The target was an antibiotic biosynthesis monooxygenase family protein from Gammaproteobacteria.

Target sequence: MYTVLYRWKIHHGKQDAFISGWEVITDHYLANHGALGARLHKISDNNFAAYAQWASKEARDIAFSLNDAPQQAVEKMQESIISSLYPIEMYVISDKLNYNKAKQSNA

Starting minibinder sequence: MSEKEREELKEELLAIAYGAASIIKQIRKSGDKSPKAERTKKRAYKVEVAAIYAAADPDDEGLTEEVIENLKELLN

The two are predicted to dock like this:
Amino acid sequence: MYTVLYRWKIHHGKQDAFISGWEVITDHYLANHGALGARLHKISDNNFAAYAQWASKEARDIAFSLNDAPQQAVEKMQESIISSLYPIEMYVISDKLNYNKAKQSNA
Amino acid sequence: MSEKEREELKEELLAIAYGAASIIKQIRKSGDKSPKAERTKKRAYKVEVAAIYAAADPDDEGLTEEVIENLKELLN
Repeated sequence: MYTVLYRWKIHHGKQDAFISGWEVITDHYLANHGALGARLHKISDNNFAAYAQWASKEARDIAFSLNDAPQQAVEKMQESIISSLYPIEMYVISDKLNYNKAKQSNA
Repeated sequence: MSEKEREELKEELLAIAYGAASIIKQIRKSGDKSPKAERTKKRAYKVEVAAIYAAADPDDEGLTEEVIENLKELLN
């Protein structure tokens, strides 16, 4: 499993626009491109991180090659961002998340 | 299967995923929003997803079978 850590610094007062844009874009990749999920994290009022999962690096590369995310959401997110750190690309080599408990709760 | 065979199958499945993505891109460029075009685009997304999952786990024959089924729908 291929995973990416994103980090952003956000303009004061733009947190709701950033979160909304991120959610629409993330939903697009979940629904259309086989993304395996993501979590958005608040580090501080103006600093956010997201952890995103993909079946492979190639899966993410194919998904992004279309450049087909909803443009209004892309613009809203981009306008909220002061800066971003370079994404950290990672591969899962051991998984201790409580996945089985989540599956049982979905039954 | 051997590691060589697994890598070859992975490459073939990724080629299918890229082909599906190309179909989606061409429909978007054309601006065709007819029911047939939207149906073809939806089926192409399904092929892309099935192919990337199968490419990530080539030993899972169920995933490869899903690629074949989704290709049949797309080409129909």

All structures and outcomes here were predicted computationally, and none was tested by experiment.

The first design carried I52V, in the binder's second helix, and was superior to the starting sequence by the score. Valine, a methylene group smaller than isoleucine, still rested against target A59, while binder K25 gained a contact with target S65. The smaller side chain may have let the binder settle more comfortably against the target. This design became the parent sequence.

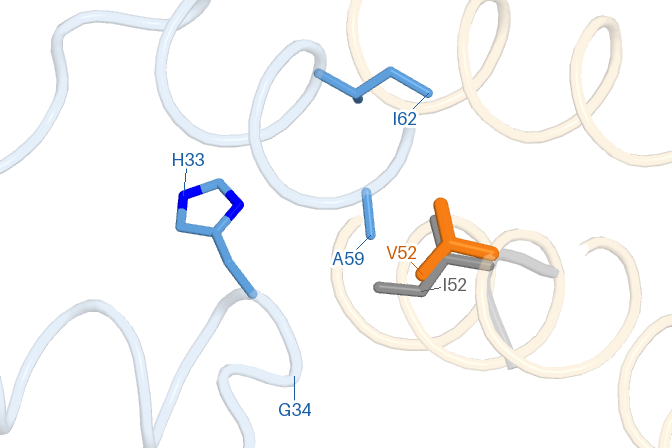
I52V is shown with the old side chain in gray, the new one in orange, and target H33, G34, A59 and I62 in blue. In every panel, a dashed line is a polar contact in that particular model; a bond that most other predictions lack is treated as absent in the text.

Y18R, in the first helix, was predicted to be advantageous. Both tyrosine and arginine lay against target I62, so the contacts did not explain the gain. Arginine can cover a hydrophobic residue with its aliphatic stem while leaving its charged tip in water, which may have suited this position. The mutation joined I52V in the parent sequence.

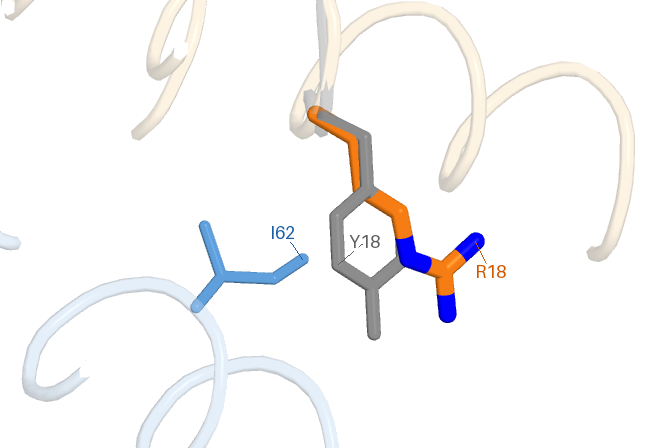
Y18R is shown beside target I62.

With K25L, also in the first helix, the binder was predicted to bind much more weakly. The lysine had only grazed target S65 and L66, yet the leucine variant could not be placed reliably on the target. Such light contacts did not account for so large a loss. The parent sequence retained K25.

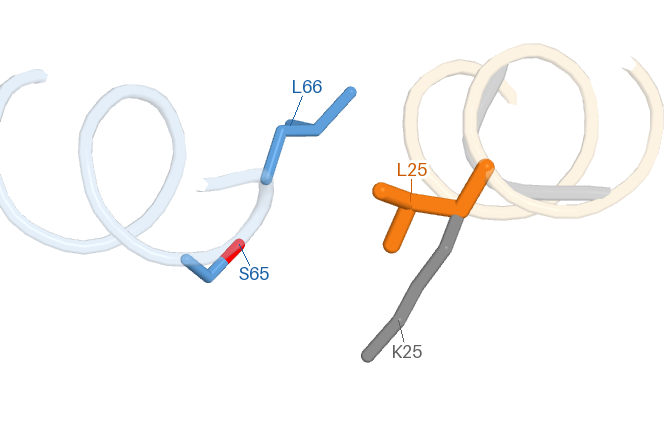
K25L is shown near target S65 and L66, with the variant superimposed on the earlier design's pose.

The design Y45K+V52L+E73A was far inferior by the score and was set aside. In the parent sequence, Y45 on the second helix lay against target N32 and H33 and hydrogen bonded to target D68. Binder V52 met target A59, and E73, on the binder's third helix, made no consistent contact. The variant had no dependable binding arrangement. Losing the aromatic ring or crowding position 52 could have been responsible, but the effects could not be separated.

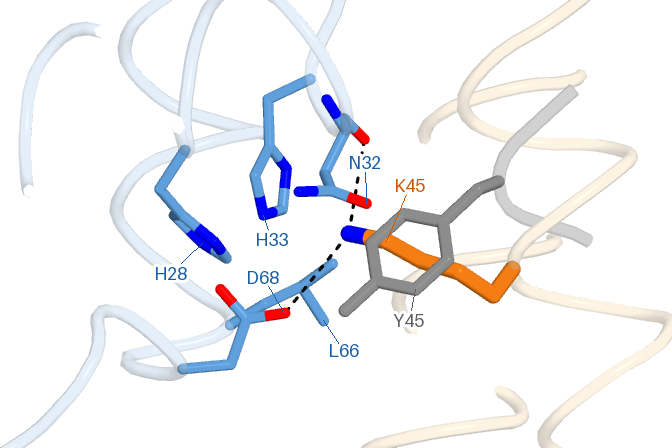
Y45K is shown among target H28, N32, H33, L66 and D68.

On its own, Y45F was predicted to be severely damaging. Phenylalanine preserved the ring that had lain against target N32 and H33 but lacked the hydroxyl needed for the hydrogen bond to target D68, and the binder's placement became uncertain. This suggested that the polar interaction mattered with the surrounding residues as they then stood. The parent sequence was unchanged.

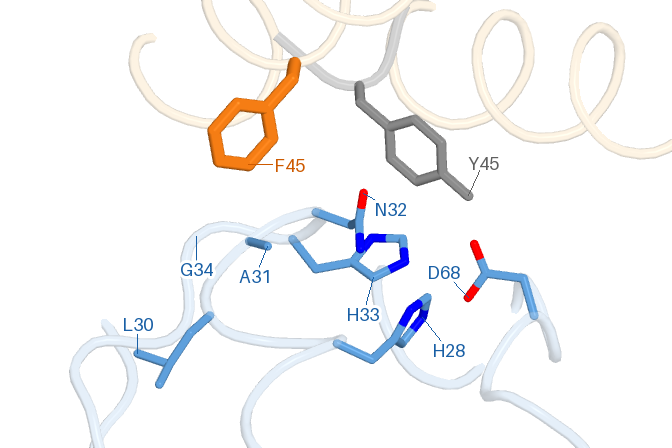
Y45F is shown with nearby target residues, including N32, H33, G34 and D68.

The design R28N+Y45F+E48M was predicted to bind more tightly than the parent sequence. On the first helix, R28 had hydrogen bonded to the backbone of target L66 and leaned on target D68, whereas the shorter asparagine hardly reached D68. On the second helix, F45 kept the contacts with target N32 and H33, gave up the hydrogen bond to D68 and gained a contact with target L66. Binder E48 had hydrogen bonded to target H33 and touched target I62, and its methionine replacement nestled against H33, I62 and L66. Elsewhere, binder K25 gained a hydrogen bond to target S65, and binder A21 no longer sat firmly against L66.

A plausible reading was that F45 and M48 formed a hydrophobic cluster around target L66 that more than made up for the lost hydrogen bonds. Since Y45F had been damaging alone, its effect evidently depended on its neighbors, although the contributions of R28N and E48M were not isolated. All three mutations entered the parent sequence.

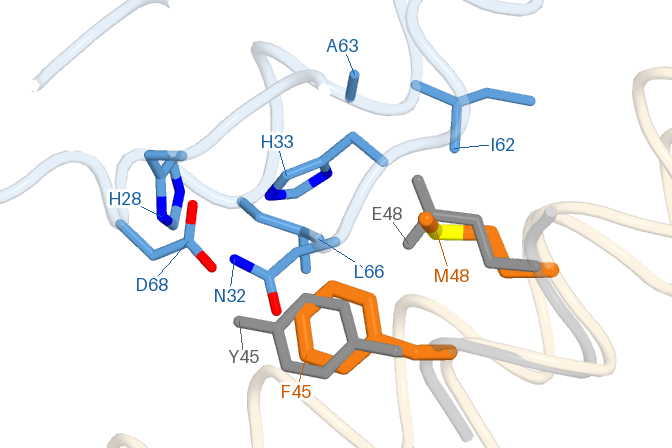
Y45F and E48M are shown with target residues including N32, H33, I62, L66 and D68.

K25R was predicted to be tolerated, leaving the score about level. Arginine preserved the hydrogen bond to target S65 and the contact with target L66, although it lost the close packing against S65, and binder M48 slipped away from L66. One long, positively charged side chain apparently could stand in for the other. With no clear gain, the parent sequence kept its lysine.

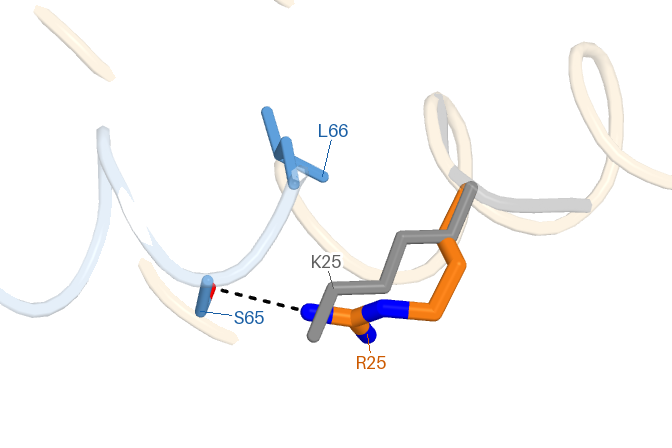
K25R is shown next to target S65 and L66.

In the second helix, V49M gave a design that was inferior by the score. Valine had fitted against target H33 and G34, while methionine touched target N32 and G34 and lost H33. The longer, more flexible side chain probably matched this loop less well than the compact valine, which was retained.

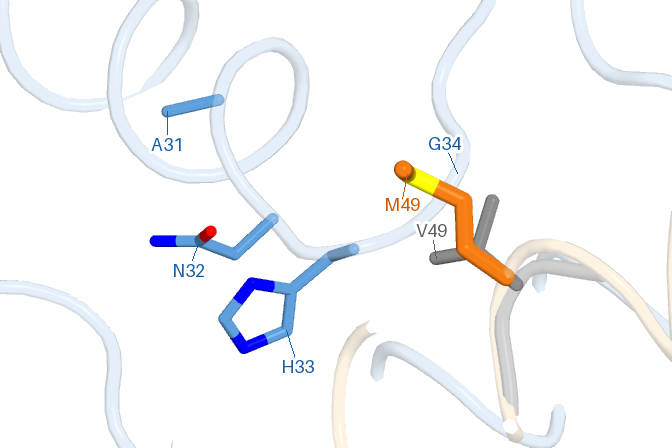
V49M is shown against target A31, N32, H33 and G34.

Much weaker binding was predicted for A56I, farther along the same helix. Isoleucine contacted target A55 as alanine had, but binder Y53 lost its contact with target L36, while binder A21 regained one with target L66. The added bulk may have shifted the binder enough to unseat Y53. The mutation was not carried forward.

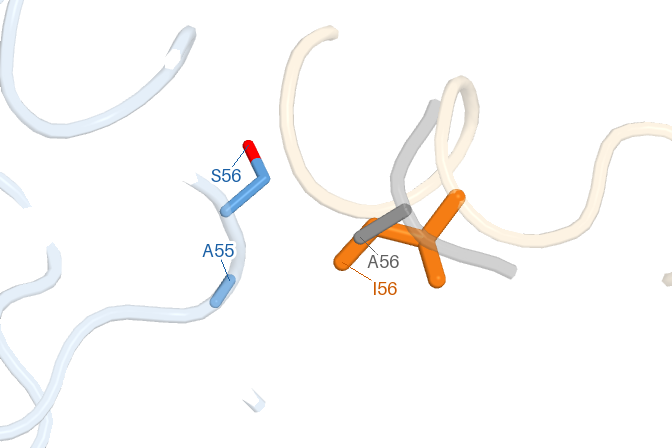
A56I is shown beside target A55 and S56.

V49N was predicted to be damaging. Asparagine formed hydrogen bonds to the backbone of target N32 and G34, in place of valine's snug contact with target H33 and G34. Polar groups must shed water to pair at an interface, and the new bonds may not have repaid both that cost and the lost packing. Valine again stayed in the parent sequence.

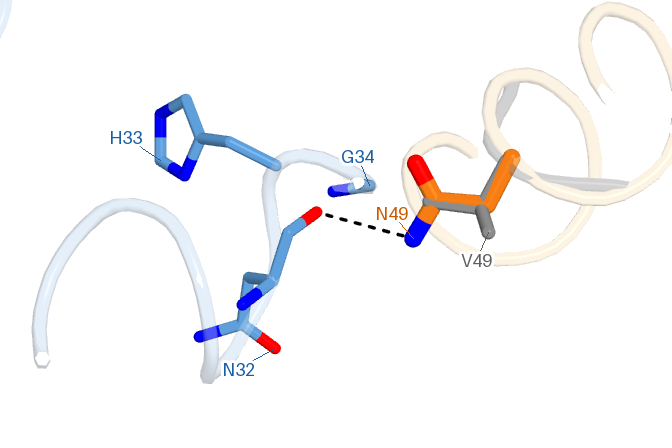
V49N is shown with target N32, H33 and G34.

By the score, the M48S design was far inferior to the parent sequence. Methionine had spanned target H33, I62 and L66, and with serine no reliable complex emerged. A short, polar side chain probably left this largely hydrophobic patch unfilled, which pointed to a central role for M48. The methionine was kept.

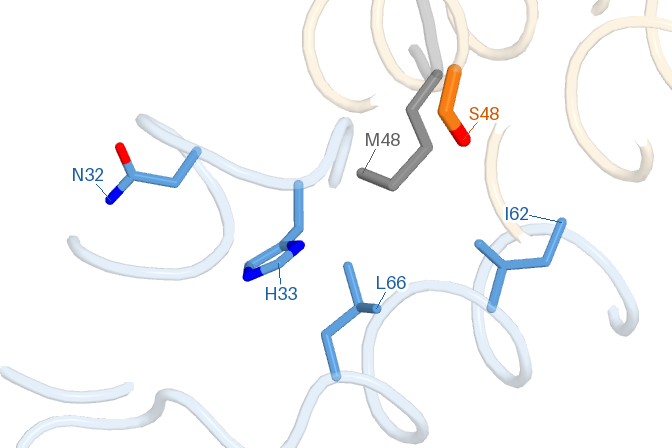
M48S is shown among target N32, H33, I62 and L66.

A56W was predicted to be highly damaging and was not adopted. Tryptophan maintained the contact with target A55, hydrogen bonded to its backbone and reached target M1, but the salt bridge between binder K10 and target E58 disappeared. As with isoleucine, a larger residue at position 56 came with the loss of an interaction elsewhere, suggesting that the binder had to move to make room.

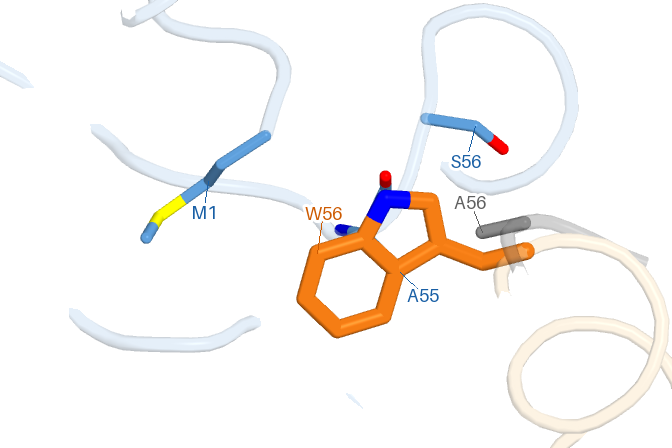
A56W is shown near target M1, A55 and S56.

The combination A21L+F45L+V49L was predicted to bind far more weakly. In the parent sequence, A21 on the first helix had just brushed target I62 and L66, F45 had covered target N32, H33 and L66, and V49 had met target H33 and G34. The variant found no trustworthy position on the target. Every replacement was hydrophobic, so size and shape were the likely problem, though no single mutation could be blamed. None was kept.

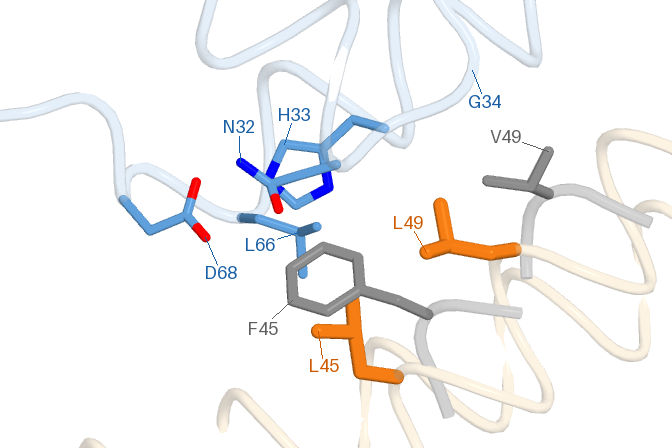
F45L and V49L are shown with target N32, H33, G34, L66 and D68.

V49K proved inferior by the score. Lysine held on to target G34 but lost target H33, and its charge found no partner. Methionine, asparagine and lysine had now each given up the H33 contact and fared worse, supporting the inference that valine's fit against that residue was useful. The parent sequence stayed as it was.

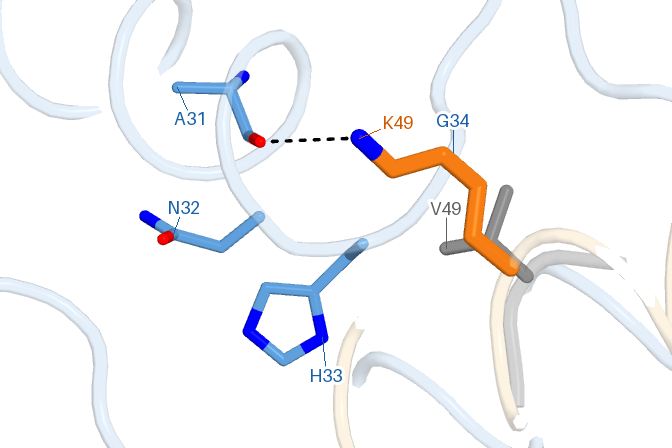
V49K is shown beside target A31, N32, H33 and G34.

Together, A17L+A21Y+Y53H were predicted to be very damaging. The two alanines of the first helix had made only glancing contact, A17 with target I62 and A21 with target I62 and L66. On the second helix, Y53 had hydrogen bonded to the backbone of target G34 and lain across target G34, L36 and A55. The variant's binding mode was uncertain. Crowding at the alanine positions and the shorter reach of histidine were both possible causes, and the design was dropped.

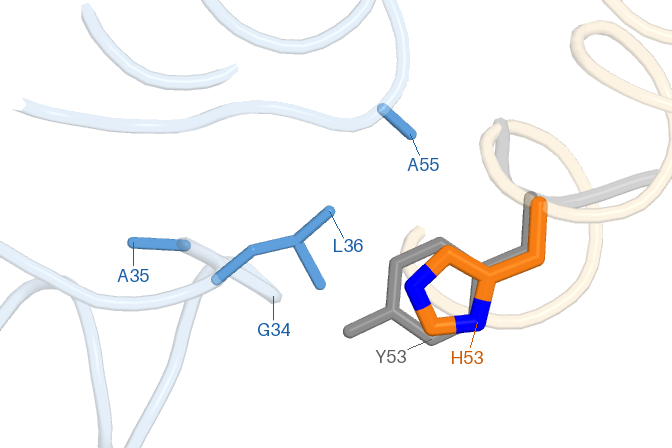
Y53H is shown near target G34, A35, L36 and A55, with the variant overlaid on the earlier design's pose.

The K10F design, altered in the first helix, was predicted to bind more weakly. Phenylalanine still touched target E58 but could not reproduce lysine's salt bridge. A nonpolar ring is a poor partner for a carboxylate, so the lost charge pairing was the likely cause. K10 remained in the parent sequence.

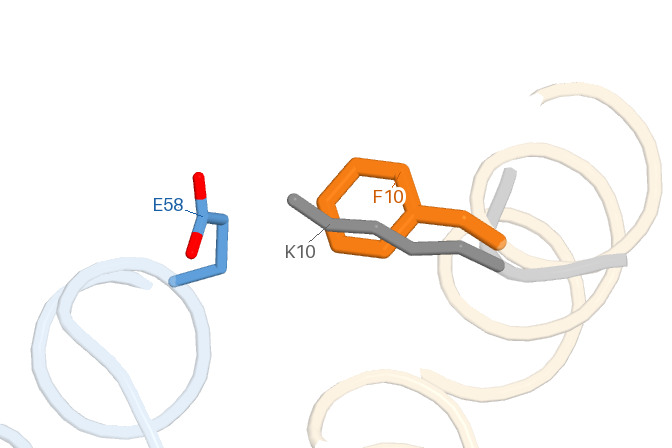
K10F is shown next to target E58.

A21F gave a design that was greatly inferior by the score. Alanine had sat just within reach of target I62 and L66, and with phenylalanine the binder could no longer be positioned with confidence. A light contact need not mean there is space to fill, and here the gap was probably too narrow for a ring. Alanine was retained.

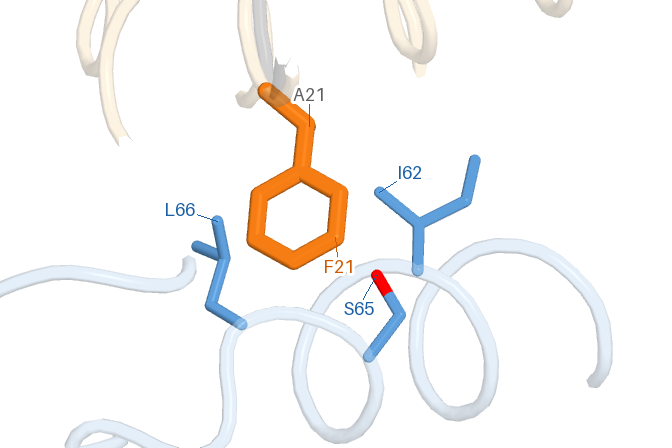
A21F is shown by target I62, S65 and L66, with the variant superimposed on the earlier design's pose.

For A17I+F45I+V52M, the prediction was much weaker binding. Binder I17 pressed on target I62, which alanine had only skimmed, and M52 reached target G34 and W54 as well as A59. However, I45 retained only target N32, losing H33 and L66. Other contacts shifted too: the salt bridge to target E58 passed from binder K10 to R18, binder M48 traded target I62 for A63, and binder V49 traded target H33 for N32. The new contacts apparently did not compensate for those displaced, though the responsible mutation could not be singled out. The parent sequence was retained.

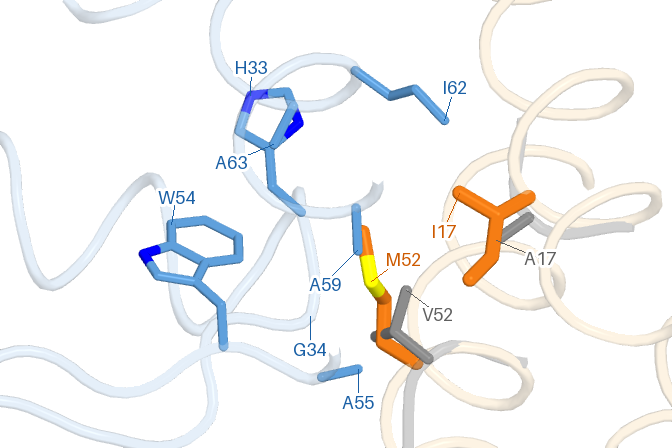
V52M and A17I are shown with target residues including G34, W54, A59 and I62, with the old binder overlaid on the new pose.

The best design overall carried Y18R+R28N+Y45F+E48M+I52V. It was far superior to the starting sequence by the score, and its interface was predicted with confidence.

Final sequence: MSEKEREELKEELLAIARGAASIIKQINKSGDKSPKAERTKKRAFKVMVAAVYAAADPDDEGLTEEVIENLKELLN

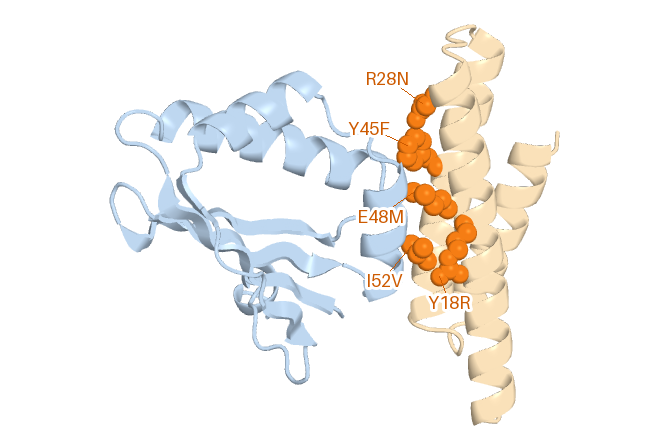
The whole final complex is shown with the target in pale blue, the binder in pale orange, and the side chains that differ from the start as orange spheres.

Against this target, the predictions favored a closely fitted, mostly hydrophobic face on the binder's second helix. At its center were an aromatic ring at position 45 and a long, nonpolar methionine at 48, which together covered target N32, H33, I62 and L66. Phenylalanine at 45 was favored only in the company of N28 and M48, and tyrosine was preferred before those changes. Compact valines suited position 49, against target H33 and G34, and position 52, against target A59. Binder Y53 supplied a hydrogen bond to the backbone of target G34 and contacts with target L36 and A55, although it was never varied alone.

On the first helix, the predictions favored long, positively charged side chains: lysine at 10 to pair with target E58, arginine at 18 along target I62, and lysine or arginine at 25 to hydrogen bond to target S65. Binder I24 added a hydrophobic contact with target L66. The predictions disfavored bulky replacements for the alanines at 21 and 56, longer or polar residues at 49, a small polar residue at 48, and hydrophobic replacements for the lysines at 10 and 25. Designs that removed the ring at 45 also fared poorly, though always alongside other mutations.